# Fitting a minibinder to a strand edge and the surface beside it

The starting design was an 80-residue minibinder modelled against an endonuclease/exonuclease/phosphatase domain-containing protein from the BOP clade.

Target sequence: MNCLSWNCRGGGNVATVRDLCALVRAHNPLIVFLCETRQKCDRMKRLCSRLGLKGFAGSDSDGFSGGLALFWHESLFGYSGN

Starting binder: MKQIKIIFADDNGKIYRVEVSMDENDSGLKIIIEVAKAYLKYYLKKEDKKARKKHKKEVAKIVKDVMEDDDLDTIEKLLN

Predicted complex (target, then binder):
């Protein structure tokens, strides 16, 4: 079972998202944990479909630093959503 | 026992791998907690005590959302 933790230093950047997708394809992680996203959760949540991971929880950045995003595969412990 | 491989990647593409052994009966929630603990240990290793406490609280809030549980103090203890 693989899990990925990555300090992305700005998750809104197209090049950063491309690199993230490459890492996910290479390692097939069931959990992806990103830090220093510098984005709001709503924006990071949109990446679920790109990553193939339906679970999401996150913490908004205050606009200058921080921001966390946690993605997980639905098989981890059942159905997500709420 | 099952093994979880936690892959840390930095923005330079450098990859670190950590393996964690867990009980076969452990839930997906425990897996998320172990990933969060590894993140706190390896990402925040160089940070001072105040910064680490702040990030730990942020991580606990995320874990709380996954658990749908109101007890942040319990979650913070699990992250130690």
């Amino acid at each position: 079972m693989n899990c990925l933790s990555w300090n992305c230093r700005g998750g809104g950047n197209v090049a950063t998202v491309r690199d993230l997708c490459a890492l996910v394809r290479a390692h097939n992680p069931l959990i992806v944990f990103l830090c220093e996203t510098r984005q709001k959760c709503d924006r990071m949540k949109r990446l679920c479909s790109r990553l193939g991971l339906k679970g999401f929880a996150g913490s908004d950045s205050d606009g200058f630093s921080g921001g966390l995003a946690l993605f997980w595969h639905e098989s981890l412990f059942g159905y997500s959503g709420n | 026992m099952k093994q979880i491989k936690i892959i840390f990647a930095d923005d330079n593409g450098k990859i670190y791998r950590v393996e964690v052994s867990m009980d076969e009966n452990d839930s997906g929630l425990k897996i998320i907690i172990e990933v969060a603990k590894a993140y706190l240990k390896y990402y925040l290793k160089k940070e001072d005590k105040k910064a680490r406490k702040k990030h730990k609280k942020e991580v606990a809030k995320i874990v709380k959302d996954v658990m749908e549980d109101d007890d942040l103090d319990t979650i913070e203890k699990l992250l130690n």

The binder's first strand paired with the target's N-terminal strand, with binder K5, I7 and A9 making backbone hydrogen bonds to target M1, C3 and S5. Just beyond it, binder D11 formed a salt bridge with target R9. The first helix laid I31, I32, V35, Y39 and Y43 across a largely hydrophobic surface running from target L76 and F77 to F33, C35 and N7. From the second helix, I62 rested among target A57, G58, S59, L68 and L70, while V66 met target W72 and F77.

All structures and effects on binding described here were computed, and none was measured. Each trial mutated the binder and was compared with the parent sequence, meaning the best design up to that point.

## The second helix

Trial 1 made E68A, which was predicted to be neutral. Neither glutamate nor alanine at this second-helix position kept steady contact with the target, so there was apparently little to gain or lose. The parent sequence stayed.

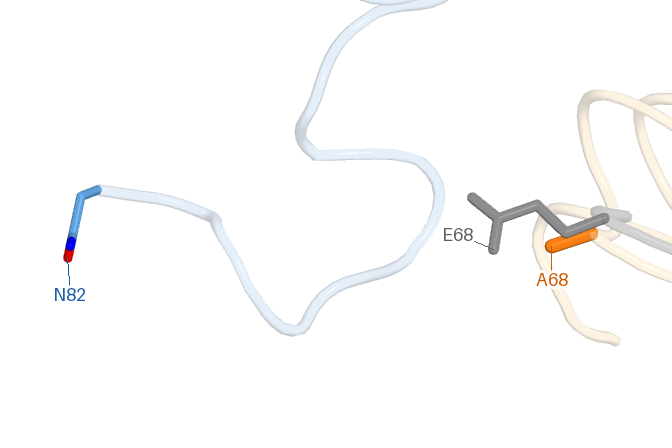
E68A near target N82, with the old side chain in gray, the new one in orange and the target in blue. The close-ups each come from a single predicted structure, whose polar contacts are dashed; the description keeps to bonds found in a majority of the models.

In trial 2, D65E ranked about the same as the parent sequence. Aspartate had only grazed target A57 and G58, whereas the longer glutamate lay against A57 and hydrogen-bonded to the G58 backbone. The extra contact brought no clear predicted benefit, and the mutation was dropped.

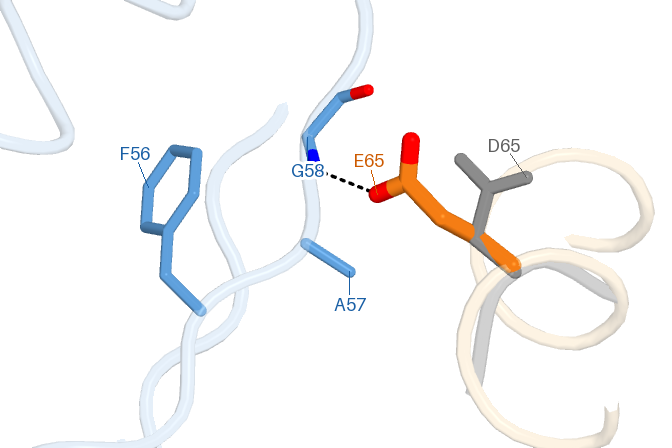
D65E beside target F56, A57 and G58.

## The paired strand and the helices beside it

Trial 3 combined I7T, A9I and K41R and ranked better, becoming the parent sequence. On the first strand, alanine 9 had packed only against target W6. Isoleucine also reached L4 and L23 and added a backbone hydrogen bond to N7. Threonine 7 kept the strand pairing but lost contact with target N2, and position 41 stayed clear of the target. Both new strand residues are beta-branched, which suits a sheet. Fuller hydrophobic packing at 9 is a plausible explanation, though the mutations were not separated here.

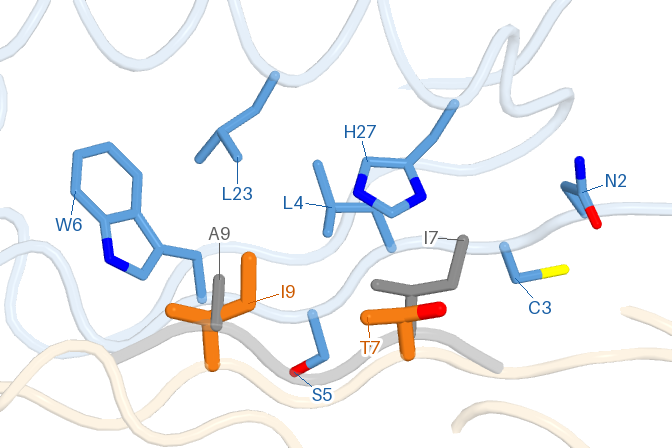
I7T and A9I against target N2 through W6, L23 and H27.

T7N, F8T, D11S and I62Y, in trial 4, were predicted to be strongly deleterious and were discarded. The binder shifted: position 7 now paired with target M1 and C3 instead of C3 and S5. Threonine 8 only brushed the target strand, serine 11 lost the salt bridge to target R9, and tyrosine 62 missed target L70. Weaker strand packing or a bulky ring at 62 could have favored the slip.

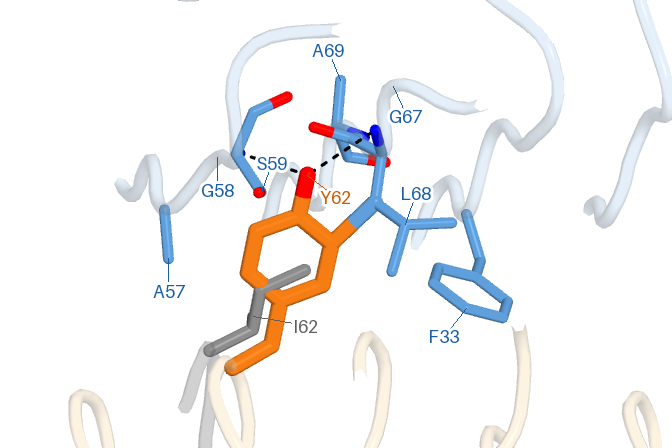
I62Y among target F33, A57, G58, S59 and L68.

Trial 5 introduced I4D, I9T, D11Y and I62K, and ranked far worse. No reliable bound arrangement emerged, so the parent sequence remained. The three isoleucines had covered target M1, the L4/W6/L23 patch and the L68/L70 patch, respectively. Polar or charged replacements would suit those oily surfaces poorly, and tyrosine could not preserve the salt bridge at 11.

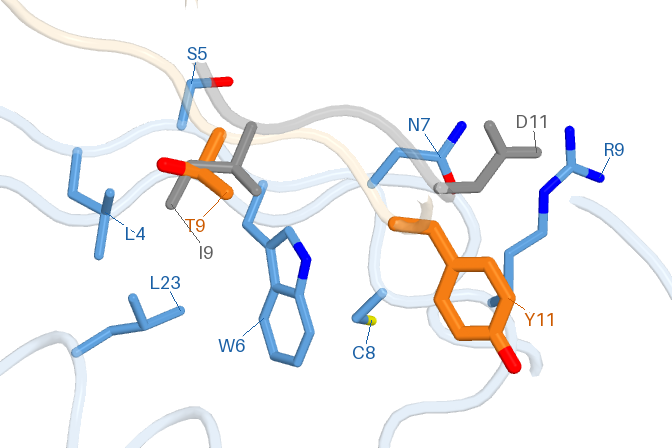
I9T and D11Y, overlaid on the parent sequence's pose, near target L4, W6, R9 and L23.

With K5R, I31V and I62G, trial 6 fell far below the parent sequence and was rejected. Its placement on the target was uncertain. Lysine 5 had paired through its backbone, which arginine could also do. Valine shortened a side chain that had reached target M1 and L76, while glycine removed the one against L68 and L70 and tends to destabilize helices. That makes I62G a reasonable, unproven suspect.

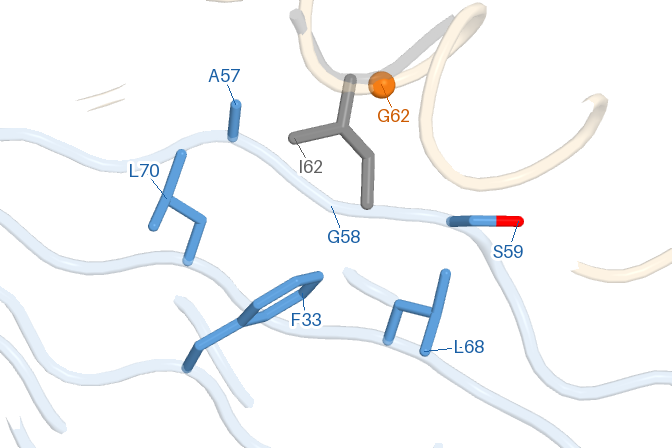
I62G, overlaid on the parent sequence's pose, beside target A57, G58, L68 and L70.

Trial 7 tested I31H, Y43L and E58D; the predicted effect was strongly deleterious, and none was kept. On the first helix, histidine 31 held target M1 but lost L76. Tyrosine 43 had packed against target N7 and C35 and hydrogen-bonded to the S5 and N7 backbone. Leucine, shorter and lacking a hydroxyl, made no lasting contact. Aspartate 58 settled against target L68, evidently too little compensation.

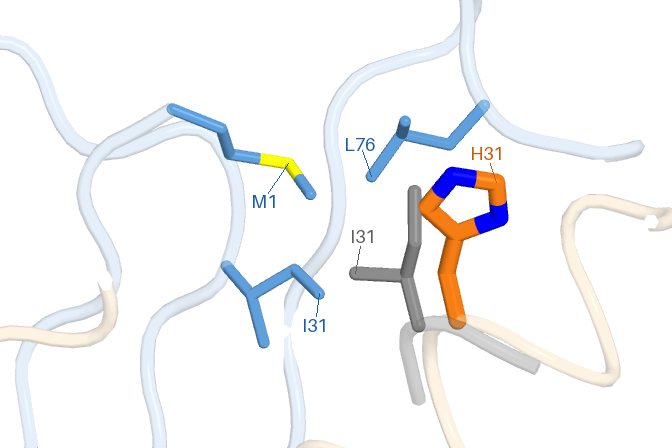
I31H beside target M1, I31 and L76.

Trial 8, carrying Q3I, F8Y and I9A, ranked worse and left the parent sequence in place. Position 3 still only skimmed target M1, and either ring at 8 packed on target S5. Alanine 9 retained the strand pairing and target W6 but no longer reached L4 or L23. That loss supports the inference that isoleucine helped in trial 3.

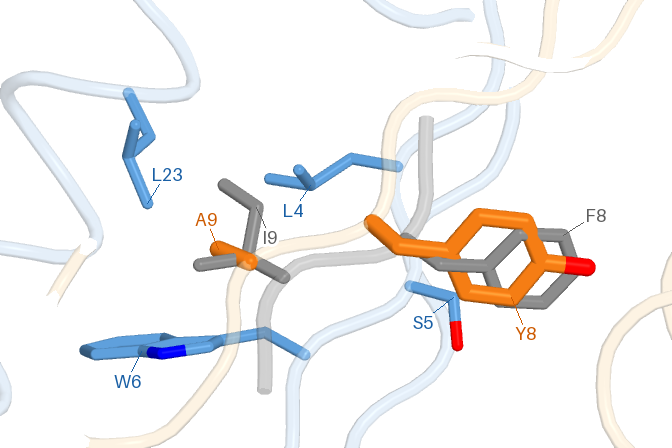
I9A and F8Y beside target L4, S5, W6 and L23.

The combination I4V, I9L, I31F and V59A in trial 9 ranked far worse and was set aside. All four replacements were hydrophobic, yet the model could not place the binder with confidence. Leucine removed the beta-branch at 9, phenylalanine enlarged the residue facing target M1 and L76, and positions 4 and 59 shrank. Shape may matter alongside hydrophobicity, but no single cause could be identified.

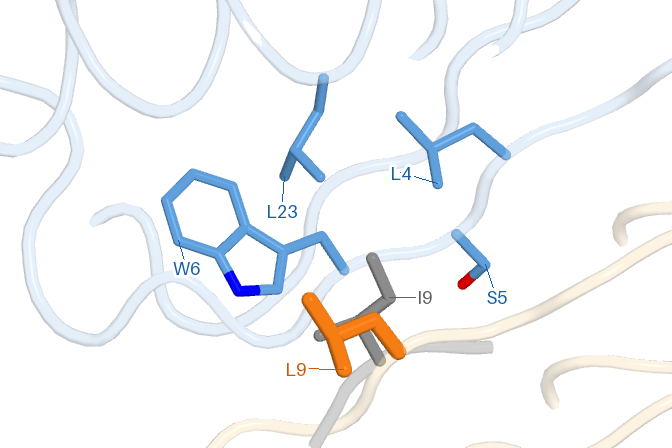
I9L, overlaid on the parent sequence's pose, near target L4, W6 and L23.

## The helices over target F33, L70 and F77

Trial 10 brought I4L, G28D and I62L, together predicted to be neutral. Leucine 4 added contact with target C3, and aspartate 28 met target L76 and F77, hydrogen-bonding to the latter's backbone. Leucine 62 traded target S59 for F33 while keeping L68 and L70. Meanwhile, binder I31 and I32 both lost target L76. Gains and losses may have cancelled, and the parent sequence was unchanged.

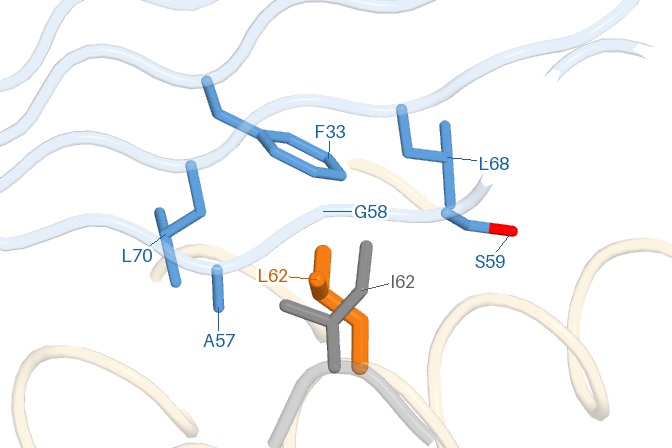
I62L among target F33, A57, G58, L68 and L70.

On its own, I32T was predicted to be deleterious in trial 11. Isoleucine had extended from the first helix into a cluster formed by target L70, W72, L76 and F77. The smaller, more polar threonine made only glancing contacts there. This pocket appeared to need hydrophobic bulk, and isoleucine stayed.

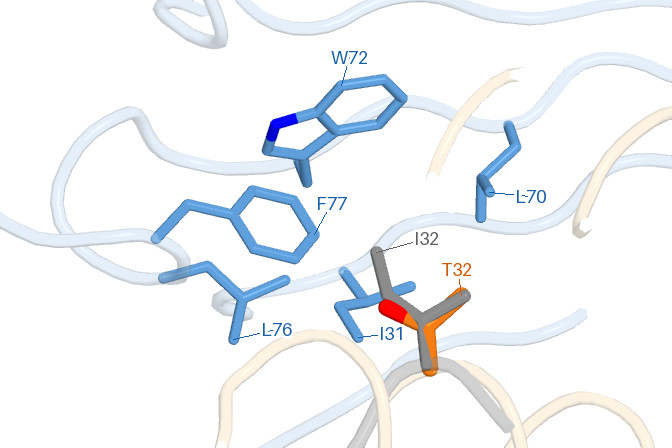
I32T facing target I31, L70, W72, L76 and F77.

Trial 12 paired F8D with I62M and ranked worse, so neither was adopted. Aspartate still lay against target S5, and methionine touched the same residues as the leucine in trial 10. The contacts do not explain the decline, although aspartate is generally a poor strand former.

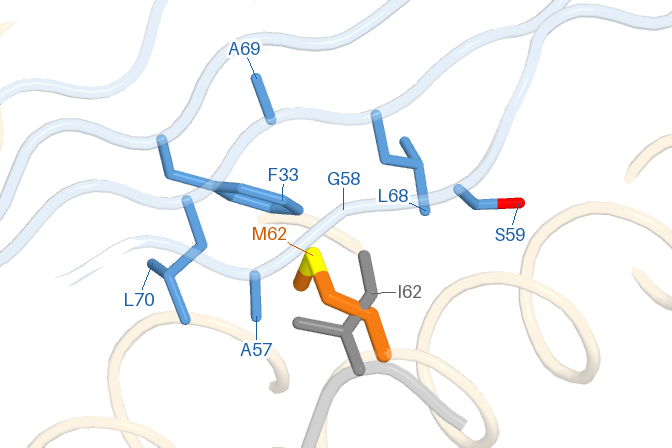
I62M among target F33, A57, G58, L68 and L70.

For trial 13, I32S, Y39I, Y43K and V59I were predicted to be strongly deleterious and went no further. No dependable model of the complex resulted. Serine took even more bulk from position 32 than threonine had, and both tyrosines facing target C35 were gone. Position 59 had made only faint contact, so the first-helix changes seemed likelier causes.

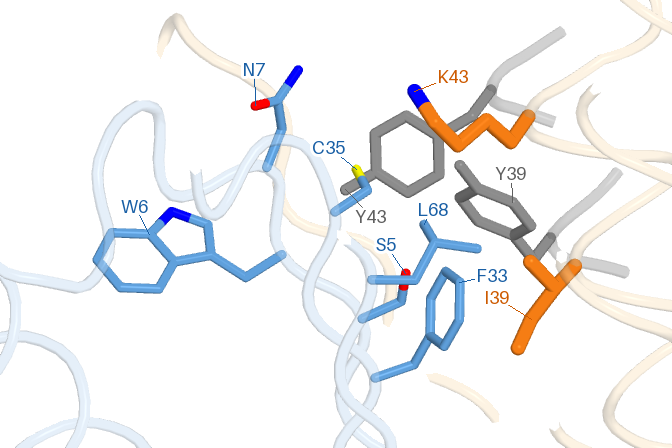
Y43K and Y39I near target S5, N7, F33 and C35.

## The first helix over target S5

Trial 14 made Y39T and D70Q, ranked better, and supplied the next parent sequence. Tyrosine 39 had covered target F33 and C35; threonine instead hydrogen-bonded to target S5. Binder V35 now reached target F33 and binder Y43 reached target W6, although binder I9 lost its backbone hydrogen bonds. A small polar residue may have let the helix settle more closely. Position 70 had no steady contact in either form, but an indirect contribution remained possible.

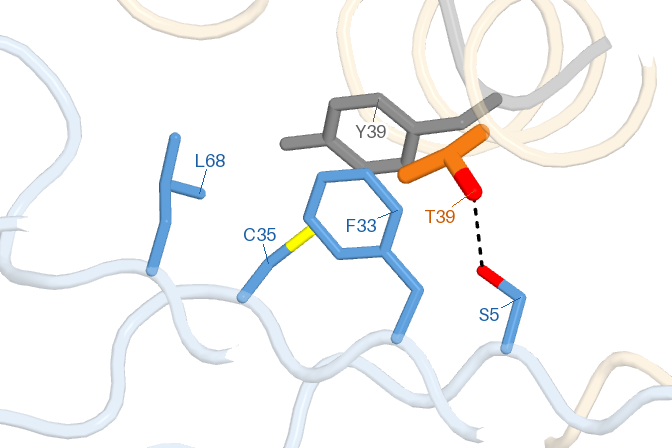
Y39T beside target S5, F33, C35 and L68.

D11Q, Y43N, K54V and V66W ranked far worse in trial 15 and were not retained. The binder moved, and the strand pairing slipped again. Glutamine 11 lost the salt bridge to target R9. Asparagine 43 made hydrogen bonds to target S5 and N7 but lacked the ring's packing, while valine 54 lost target F64. Tryptophan 66 added contact with target L70, though its bulk may have helped displace the binder.

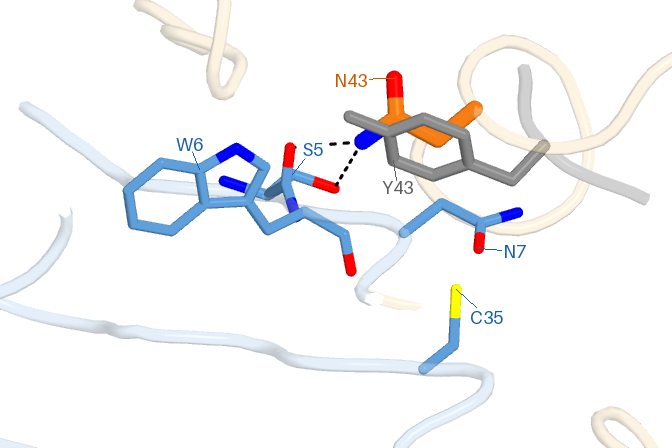
Y43N near target S5, W6, N7 and C35.

## The rim near target F56 and the neighboring core

Trial 16 changed only D69Q, which was predicted to be beneficial and entered the parent sequence. Aspartate on the second helix had made no stable contact. The longer, uncharged glutamine hydrogen-bonded to the backbone of target F56 and lay against W72. Binder Q70 also gained contact with target F77. Reach and an amide able to donate hydrogen bonds probably suited this rim.

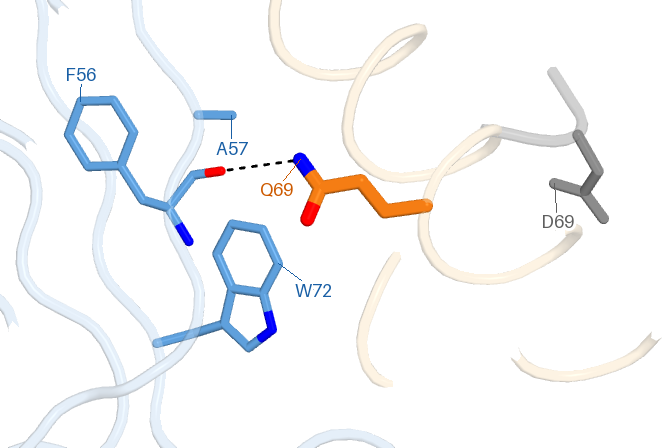
D69Q beside target F56, A57 and W72, with the earlier binder overlaid on the new pose.

Trial 17 applied K5Q, D11E, L29I and I32L, and the variant ranked far worse and was abandoned. Glutamine 5 preserved the strand pairing, isoleucine 29 packed on target F77, and leucine 32 kept target L70, L76 and F77 while adding target I31. Glutamate 11 touched target R9 without the salt bridge, and binder E58 lost its hydrogen bond to target S59. These modest changes do not account for so large a drop.

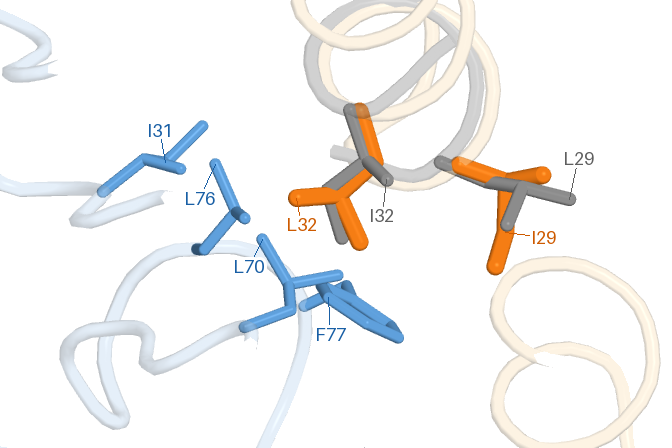
I32L and L29I beside target I31, L70, L76 and F77.

In trial 18, K5N, D11E, H55F and I62V ranked better and were carried forward. Histidine 55 had made no steady contact, whereas phenylalanine packed against target F33. Valine 62 kept target G58, L68 and L70 and added A57. Nearby, binder K54 gained a salt bridge to target D62 and a hydrogen bond to S65, and binder E58 bonded to the target G67 backbone. Asparagine 5 maintained the pairing. Better seating of the second helix may explain the gain. Glutamate 11 left the target altogether, so the R9 salt bridge appeared dispensable here.

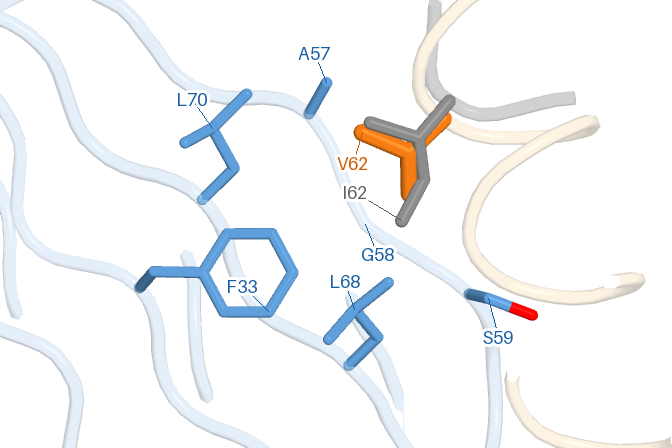
I62V among target F33, A57, G58, L68 and L70.

## What this target asks of a binder

The design from trial 18 was the best overall, ranking far better than the start with a confidently predicted interface. It carried K5N, I7T, A9I, D11E, Y39T, K41R, H55F, I62V, D69Q and D70Q.

Final binder: MKQINITFIDENGKIYRVEVSMDENDSGLKIIIEVAKATLRYYLKKEDKKARKKFKKEVAKVVKDVMEQQDLDTIEKLLN

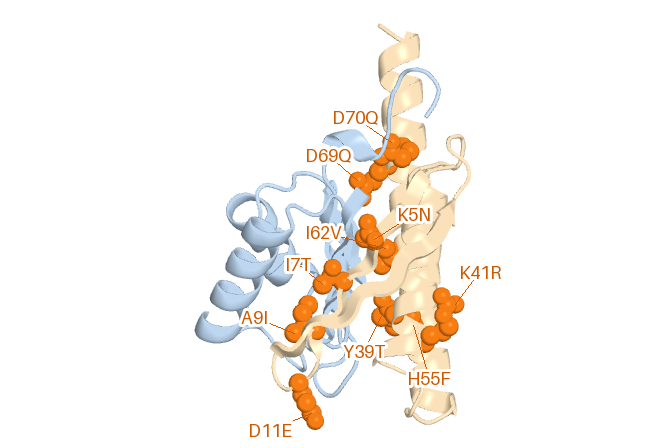
The final complex, with the target in pale blue, the binder in pale orange and side chains that differ from the start as orange spheres.

The predictions favored a binder strand paired with target M1, C3 and S5, with isoleucine at 9 covering target L4, W6 and L23. On the first helix, they favored isoleucine at 31 and 32 against the target's hydrophobic face, a small hydroxyl-bearing residue at 39 beside target S5, and tyrosine at 43 for both packing and backbone hydrogen bonding.

On the second helix, the preferred pattern was an aromatic ring at 55 against target F33, a compact aliphatic residue at 62 over target L68 and L70, valine at 66 against target W72 and F77, and glutamine at 69 reaching the target F56 backbone. Single mutations established the predicted preferences at 32 and 69; the others rest on combined changes.

The predictions argued against shrinking 9 or 32 or making them polar, replacing the rings at 8 and 43, and putting glycine, a charge or a bulky ring at 62. Designs whose strand pairing slipped also fared poorly, so the modelled interface favored keeping that register while fitting side chains to the surface around it.